Mutating an antibody Fv against an XdhC family protein

The target was an XdhC family protein from Paenibacillus, possibly just one domain of it: MEELIHALDDCRSEHRACVVATIVDVDGSAYRREGARCLIHTDGEVTGILSGGCIEEDLREHAQEVLRTLEPRKLLYDFRIGEDEVWGIGLGCNGAITVWLEPFDPVRAPDAADRICLLYTS

The starting binder was an antibody Fv with a heavy chain (HC) and a light chain (LC): VH: EVQLVESGGGLVQPGGSLRLSCAASGFTLSGYMMTWVRQAPGKGLEWVSYIWEGFGSIYYADSVKGRFTISRDNSKNTLYLQMNSLRAEDTAVYYCAREDFRRSPHGIDVWGQGTLVTVSS VL: DIQMTQSPSSLSASVGDRVTITCQASQDIDIFLNWYQQKPGKAPKLLIYDATKLHTGVPSRFSGSGSGTDFTFTISSLQPEDIATYYCQQDSYAPETFGQGTKVEIK

This is the structural model for those sequences.
Amino acid sequence: MEELIHALDDCRSEHRACVVATIVDVDGSAYRREGARCLIHTDGEVTGILSGGCIEEDLREHAQEVLRTLEPRKLLYDFRIGEDEVWGIGLGCNGAITVWLEPFDPVRAPDAADRICLLYTS
Amino acid sequence: EVQLVESGGGLVQPGGSLRLSCAASGFTLSGYMMTWVRQAPGKGLEWVSYIWEGFGSIYYADSVKGRFTISRDNSKNTLYLQMNSLRAEDTAVYYCAREDFRRSPHGIDVWGQGTLVTVSS
Amino acid sequence: DIQMTQSPSSLSASVGDRVTITCQASQDIDIFLNWYQQKPGKAPKLLIYDATKLHTGVPSRFSGSGSGTDFTFTISSLQPEDIATYYCQQDSYAPETFGQGTKVEIK
């Protein structure tokens, strides 16, 4: 949590964009639970951990789209059955998670960025 | 019993302002994504705005951005929509609604009965 | 914004008929498609969420299918109390968007 807050404050003060990814629903078992967050930076670097490797690569791809459009996105990752089962079991991702991606862009959307920063300072 | 009750609708002139209230009972607002959805007479449903307790907590439809402000008071368990610079096309029934991202079911599972806003000279 | 296109705009059917409504999204929304029933003068009521899952208390004659961009809503045996307008809605992207609605009437 403190790492995330610090990274957001750095992005705001340096006028850099990122994407906030939040787990909003978990069905079954998952590496992290509802409320877990990470930041996906414009260079692809990630601050924080959601899945221990299960979804972070895919999240980076979707984060680029969210930054381009400034539109939030809801994504489903289901690791229980099928081609992802072995991958998910090995990394502790045995359920399904819903992730909310939100743009943070202090240049193109300063009001939204200010609201996000106010949430972590209260 | 879970319930949402809207109030504050009425007749207003173009350029005027209104504040809608939505009182929640039977659940705590802070655990949910709360939304306003409107329906112009004889028309379909249009999403207006939502607020939730995550990062990036507030979003608006382009048609109302800069004119409407969503807020909530968790101590009163009440959602608000401040509507400024009203236009004739804002005439609609305004529904307060609840969406639960953290538990099933997903989707908008609780709706108020709506409050009518009429913008007319 | 994601456009949601429902078909048909209206239909009439007899009690006991199978009714099918389709909804097409302008881009891939995974399974994040919901169906609502709205009776005249009333607020909408959630019937189906995540494309296929019945909301609590909804009769089993209602069902949904699809993923990606193409979705279907079915009433297996139309009842008189099913007269309403039905809406699809995506909640994968903000802003959440609704289809234009399908009015269902009894012949």

The site centered on target strands carrying T22 to D25, R37, R73 to L76 and W100 to P103, with P72 in an adjoining loop and R115, I116 and L119 on a helix. The HC faced W100 and the helix, while the LC lay along P72 to L76. Numbering runs sequentially along each chain, and residues without an HC or LC label belong to the target. All structures and effects on binding were computed, and none was tested experimentally.

In the first trial, HC F101W was set against the running best, the starting design, and its predicted binding was about the same. The phenylalanine in CDR-H3 had packed against V24 and W100, whereas tryptophan kept only V24. The larger ring offered no evident benefit and was not kept.

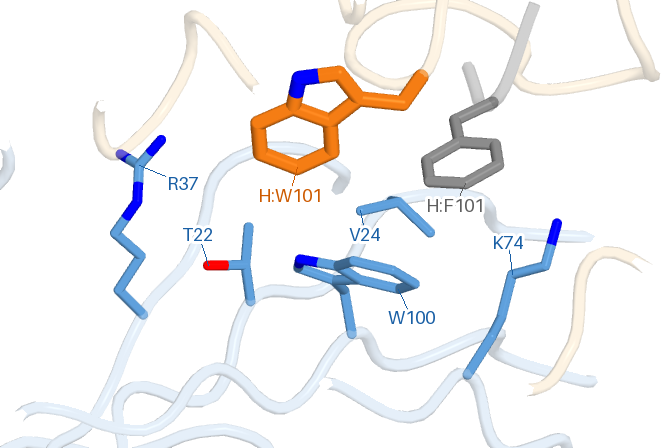
HC F101W near target V24, K74 and W100, with the old side chain in gray, the new one in orange and target residues in blue. Here and below, any dashes link polar atoms that lie close in one sampled model; some don't hold up in repeat predictions, and the text doesn't count them.

The binder bearing LC F32Y was predicted to underperform the running best. This CDR-L1 phenylalanine had rested against K74, L75, L76 and T98, and with tyrosine the complex could not be modeled with confidence. Tyrosine adds only a hydroxyl, so the spot may be too snug or too nonpolar to accept one.

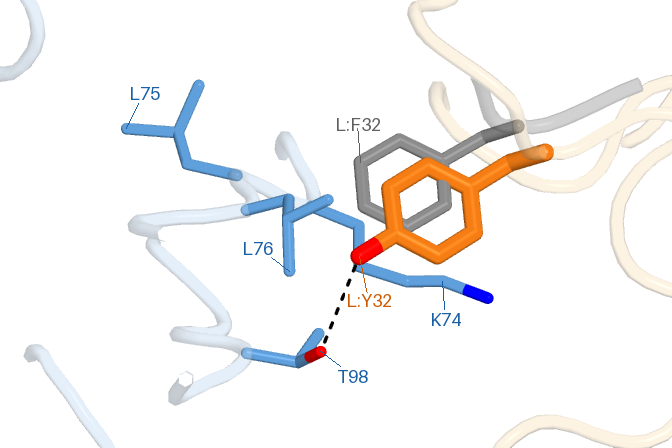
LC F32Y with target K74, L75, L76 and T98.

What LC F32E produced was weaker predicted binding. Glutamate might seem a natural partner for K74, but it removed the ring that covered that strand, and no reliable binding arrangement emerged. Both substitutions put oxygen into a largely hydrophobic contact, suggesting a preference for a nonpolar ring. LC F32 stayed.

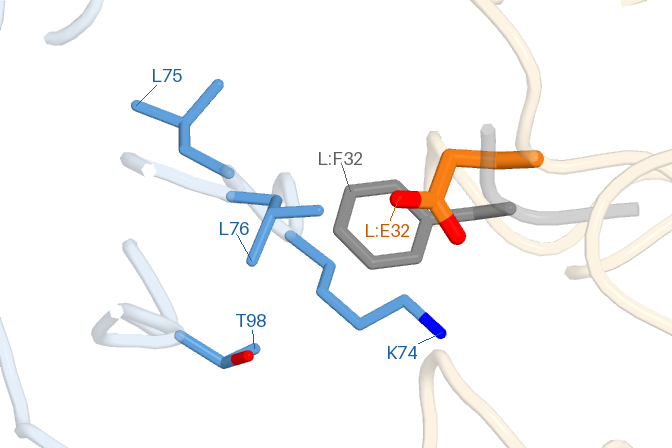
LC F32E with target K74, L75, L76 and T98.

HC F55L was expected to leave affinity roughly intact. In CDR-H2, the phenylalanine had touched L8, V20, R37 and I116. Leucine held on to V20 and I116 and reached E102, while the backbone of HC P105 gained a hydrogen bond to K74. A smaller hydrophobic side chain apparently sufficed, but the running best was unchanged.

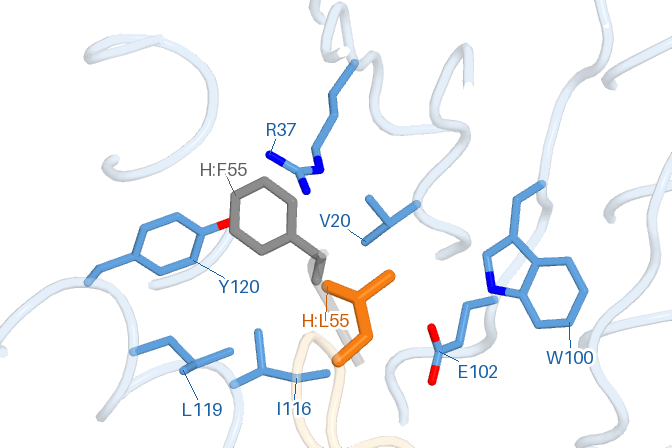
HC F55L among target V20, R37, E102 and I116.

The LC D91W/S92Y variant was compared with the running best, and its computed binding was inferior. In CDR-L3, LC D91 had formed a salt bridge with K74, and LC S92 had hydrogen bonded to R73 and the K74 backbone. The variant's placement on the target was uncertain. Two bulky aromatics plausibly disrupted this close polar pairing, though their separate effects could not be told apart.

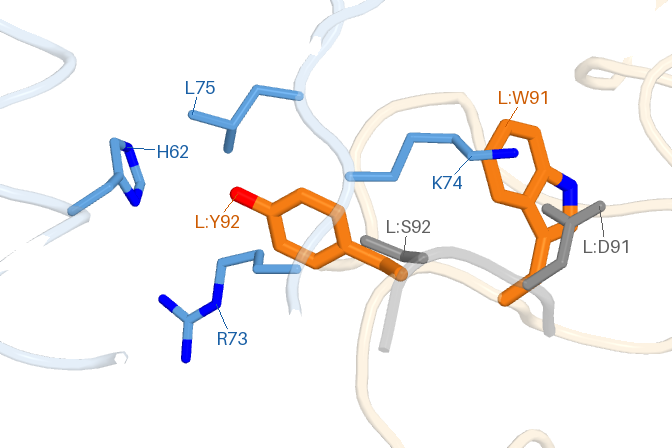
LC D91W/S92Y with target H62, R73, K74 and L75.

With LC S92E, the binder fared worse than the running best in the prediction. The nearby R73 and K74 would seem to welcome an acid, yet the serine's hydrogen bonds gave way to a complex with no dependable geometry. Serine sat close enough to pair backbone to backbone with K74, so a longer side chain may simply not fit. LC S92 was retained.

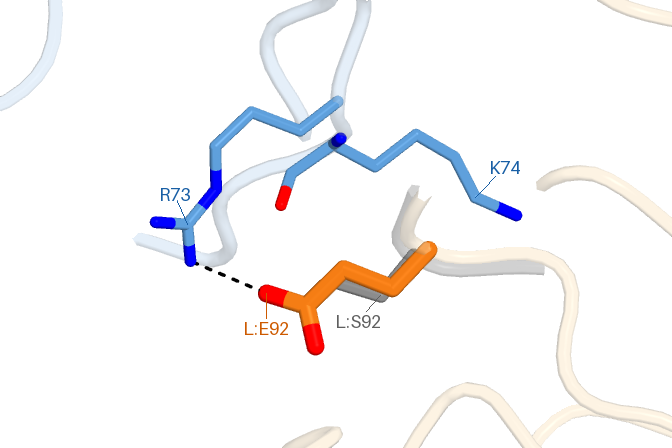
LC S92E beside target R73 and K74.

HC F55D/Y59W gave weaker modeled binding. Of the original CDR-H2 residues, HC F55 had occupied a mostly hydrophobic patch and HC Y59 had leaned on P72. The model could not settle how the variant docked. Burying an aspartate near V20 and I116 could be costly, but the tryptophan might also have been responsible.

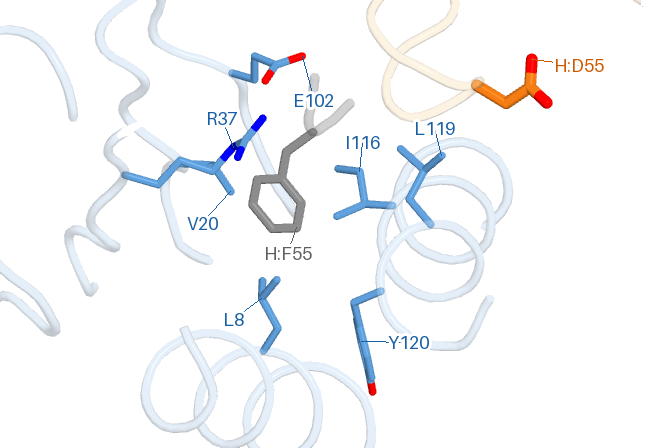
HC F55D near target L8, V20, R37 and I116, with the variant laid onto the earlier design's pose.

HC F55L/F101I was expected to have little effect on affinity. This time the leucine traded the phenylalanine's contacts for E102 alone, while isoleucine at HC 101 kept W100 and exchanged V24 for K74. Both positions seemed to tolerate aliphatic side chains, even as their partners shifted. The pair was not carried forward.

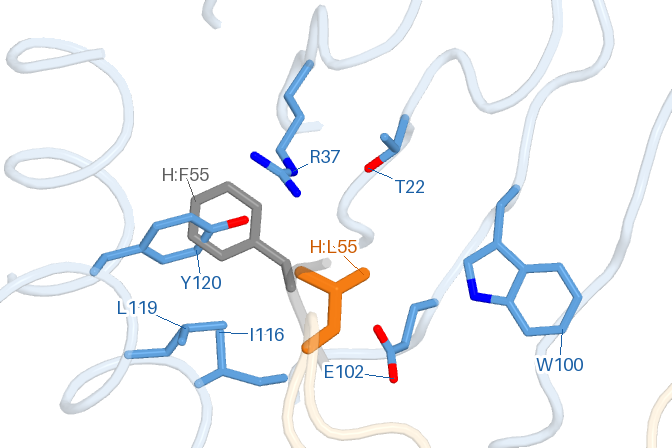
HC F55L from the F55L/F101I variant, near target R37, W100, E102 and I116.

When HC F55L/Y59D was set against the running best, its predicted binding proved inferior. No trustworthy complex remained to show what became of the contacts around I116 and P72. Since HC F55L alone had been tolerated, HC Y59D was the likelier cause. Aspartate would remove a ring from P72 and bring negative charge toward E102. The starting design remained the running best.

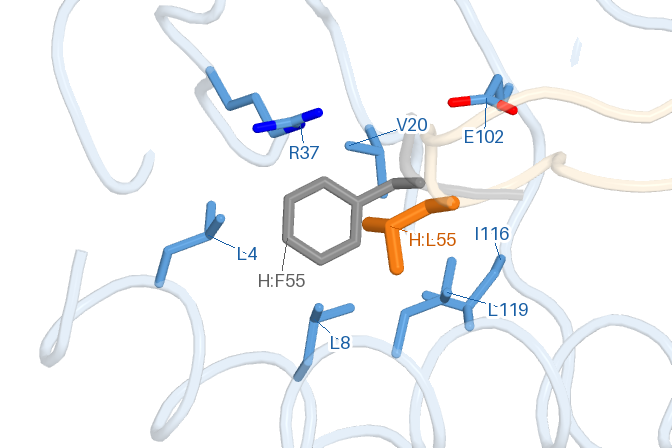
HC F55L from the F55L/Y59D variant, laid onto the earlier design's pose near target V20, R37 and I116.

The binder bearing LC A94T was predicted to outperform the running best by a wide margin. Like alanine, threonine in this CDR-L3 position packed against P72 and made a backbone hydrogen bond with it. The new contacts arose in CDR-L1, where the LC D28 backbone bonded to R73 and LC D30 bonded to the L76 backbone. The branched side chain may have seated the LC better along the strand, although its own contacts did not explain the gain. This became the running best, and the next trials were built on it.

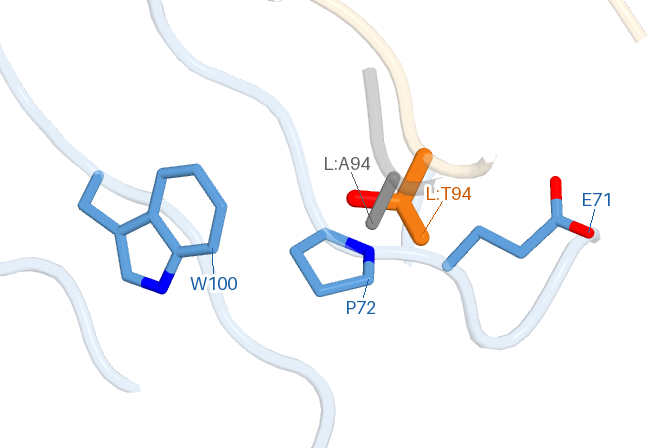
LC A94T with target E71, P72 and W100.

What HC S57I produced was far weaker predicted binding. The CDR-H2 serine had hydrogen bonded to E102, while isoleucine found no stable partner, and the bond between LC D28 and R73 disappeared too. A carboxylate is well served by a small hydroxyl donor, and replacing that donor with hydrocarbon probably left E102 poorly satisfied. The serine stayed.

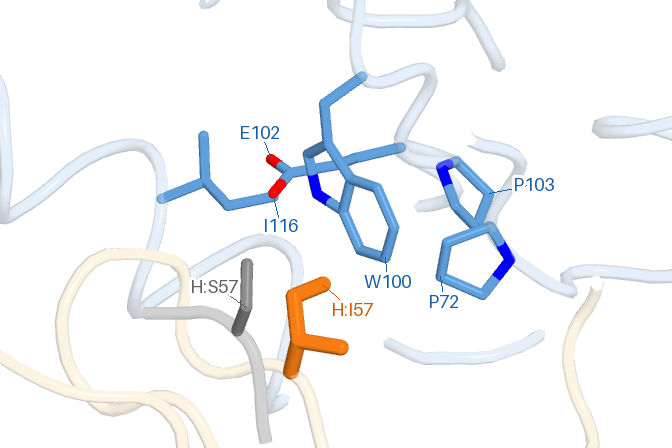
HC S57I near target P72, W100, E102 and P103.

HC Y50S was expected to lower affinity. The CDR-H2 tyrosine had packed against W100, but serine made no lasting contact with the target. HC R102 also lost its packing on V24, and a new hydrogen bond from LC T94 to the P72 backbone did not make up the difference. W100 appeared to need the cover of a large side chain here, and the mutation was dropped.

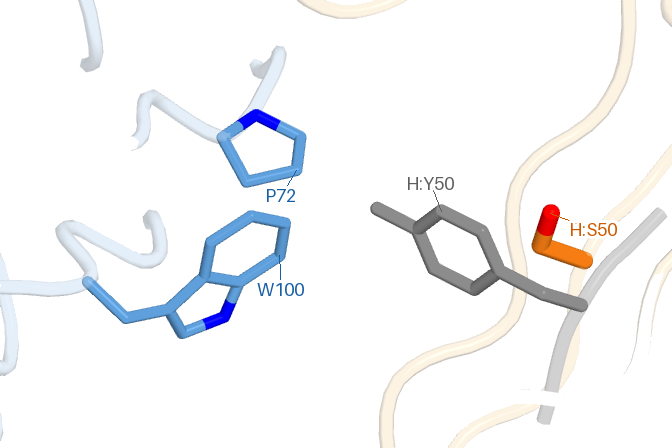
HC Y50S with target P72 and W100.

The HC G56S variant was weighed against the running best, and its computed binding was essentially indistinguishable. Serine preserved the CDR-H2 glycine's backbone hydrogen bond to R115 and added packing against R115 and L119, while HC F55 picked up W100. There seemed to be room beside the helix, but the extra contacts brought no clear gain, so glycine remained.

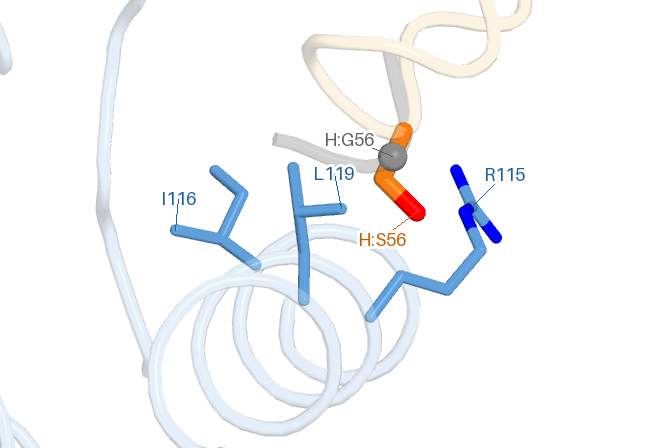
HC G56S beside target R115, I116 and L119.

The binder bearing HC G54E/F101I outperformed the running best in the prediction, and both mutations were kept. At HC 54 in CDR-H2, glutamate only grazed R37 and L119, as glycine had. At HC 101, phenylalanine in the running best had touched V24, K74 and W100, and isoleucine retained V24 and K74. These contacts did not account for the improvement. A longer-range attraction between the glutamate and R37 is conceivable, but neither mutation was tried alone, so the credit belongs to the pair.

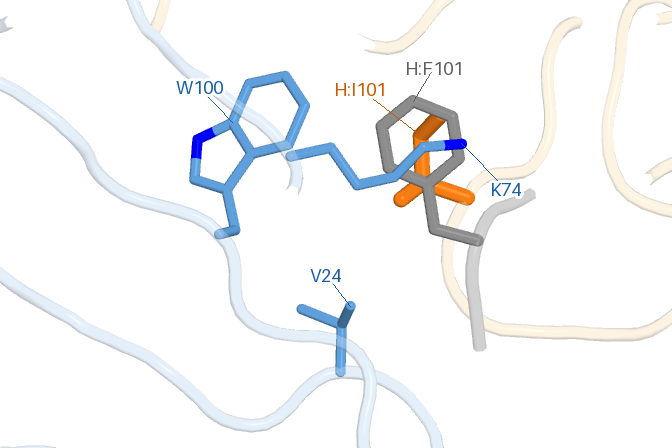
HC F101I from the G54E/F101I variant, with target V24, K74 and W100.

The best design overall combined HC G54E/F101I with LC A94T. It had a confidently modeled interface and was predicted to bind far better than the start.

Its sequence was: VH: EVQLVESGGGLVQPGGSLRLSCAASGFTLSGYMMTWVRQAPGKGLEWVSYIWEEFGSIYYADSVKGRFTISRDNSKNTLYLQMNSLRAEDTAVYYCAREDIRRSPHGIDVWGQGTLVTVSS VL: DIQMTQSPSSLSASVGDRVTITCQASQDIDIFLNWYQQKPGKAPKLLIYDATKLHTGVPSRFSGSGSGTDFTFTISSLQPEDIATYYCQQDSYTPETFGQGTKVEIK

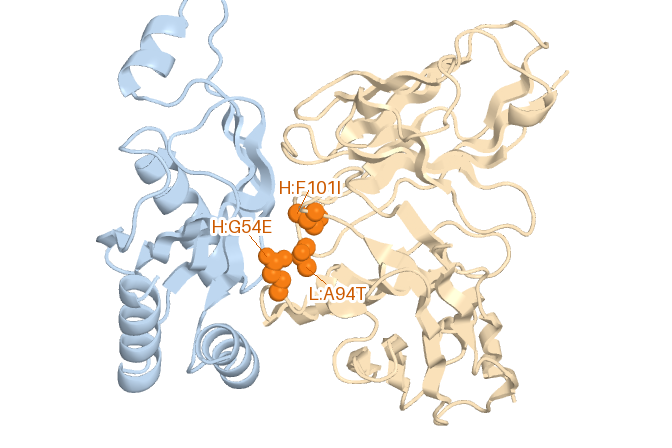
The final complex, with the target in pale blue, the binder in pale orange and side chains that differ from the start as orange spheres.

For this target, the predictions favor a close fit along the P72 to L76 stretch. That means a nonpolar ring at LC 32, a small serine at LC 92 and threonine over alanine at LC 94, with the LC D91 salt bridge to K74 left in place. On the HC side, they favor a large side chain at HC 50 against W100, a hydrogen bond donor at HC 57 for E102, and tyrosine at HC 59, which touched both P72 and E102 in the final model. HC 55 and HC 101 accepted more than one hydrophobic side chain, and isoleucine at HC 101 was favored when paired with glutamate at HC 54.

The predictions argue against adding polarity at LC 32, crowding LC 91 and LC 92, shrinking HC 50 or removing the hydroxyl at HC 57. They also discourage placing an acid in a close-fitting contact merely because a lysine or arginine lies nearby.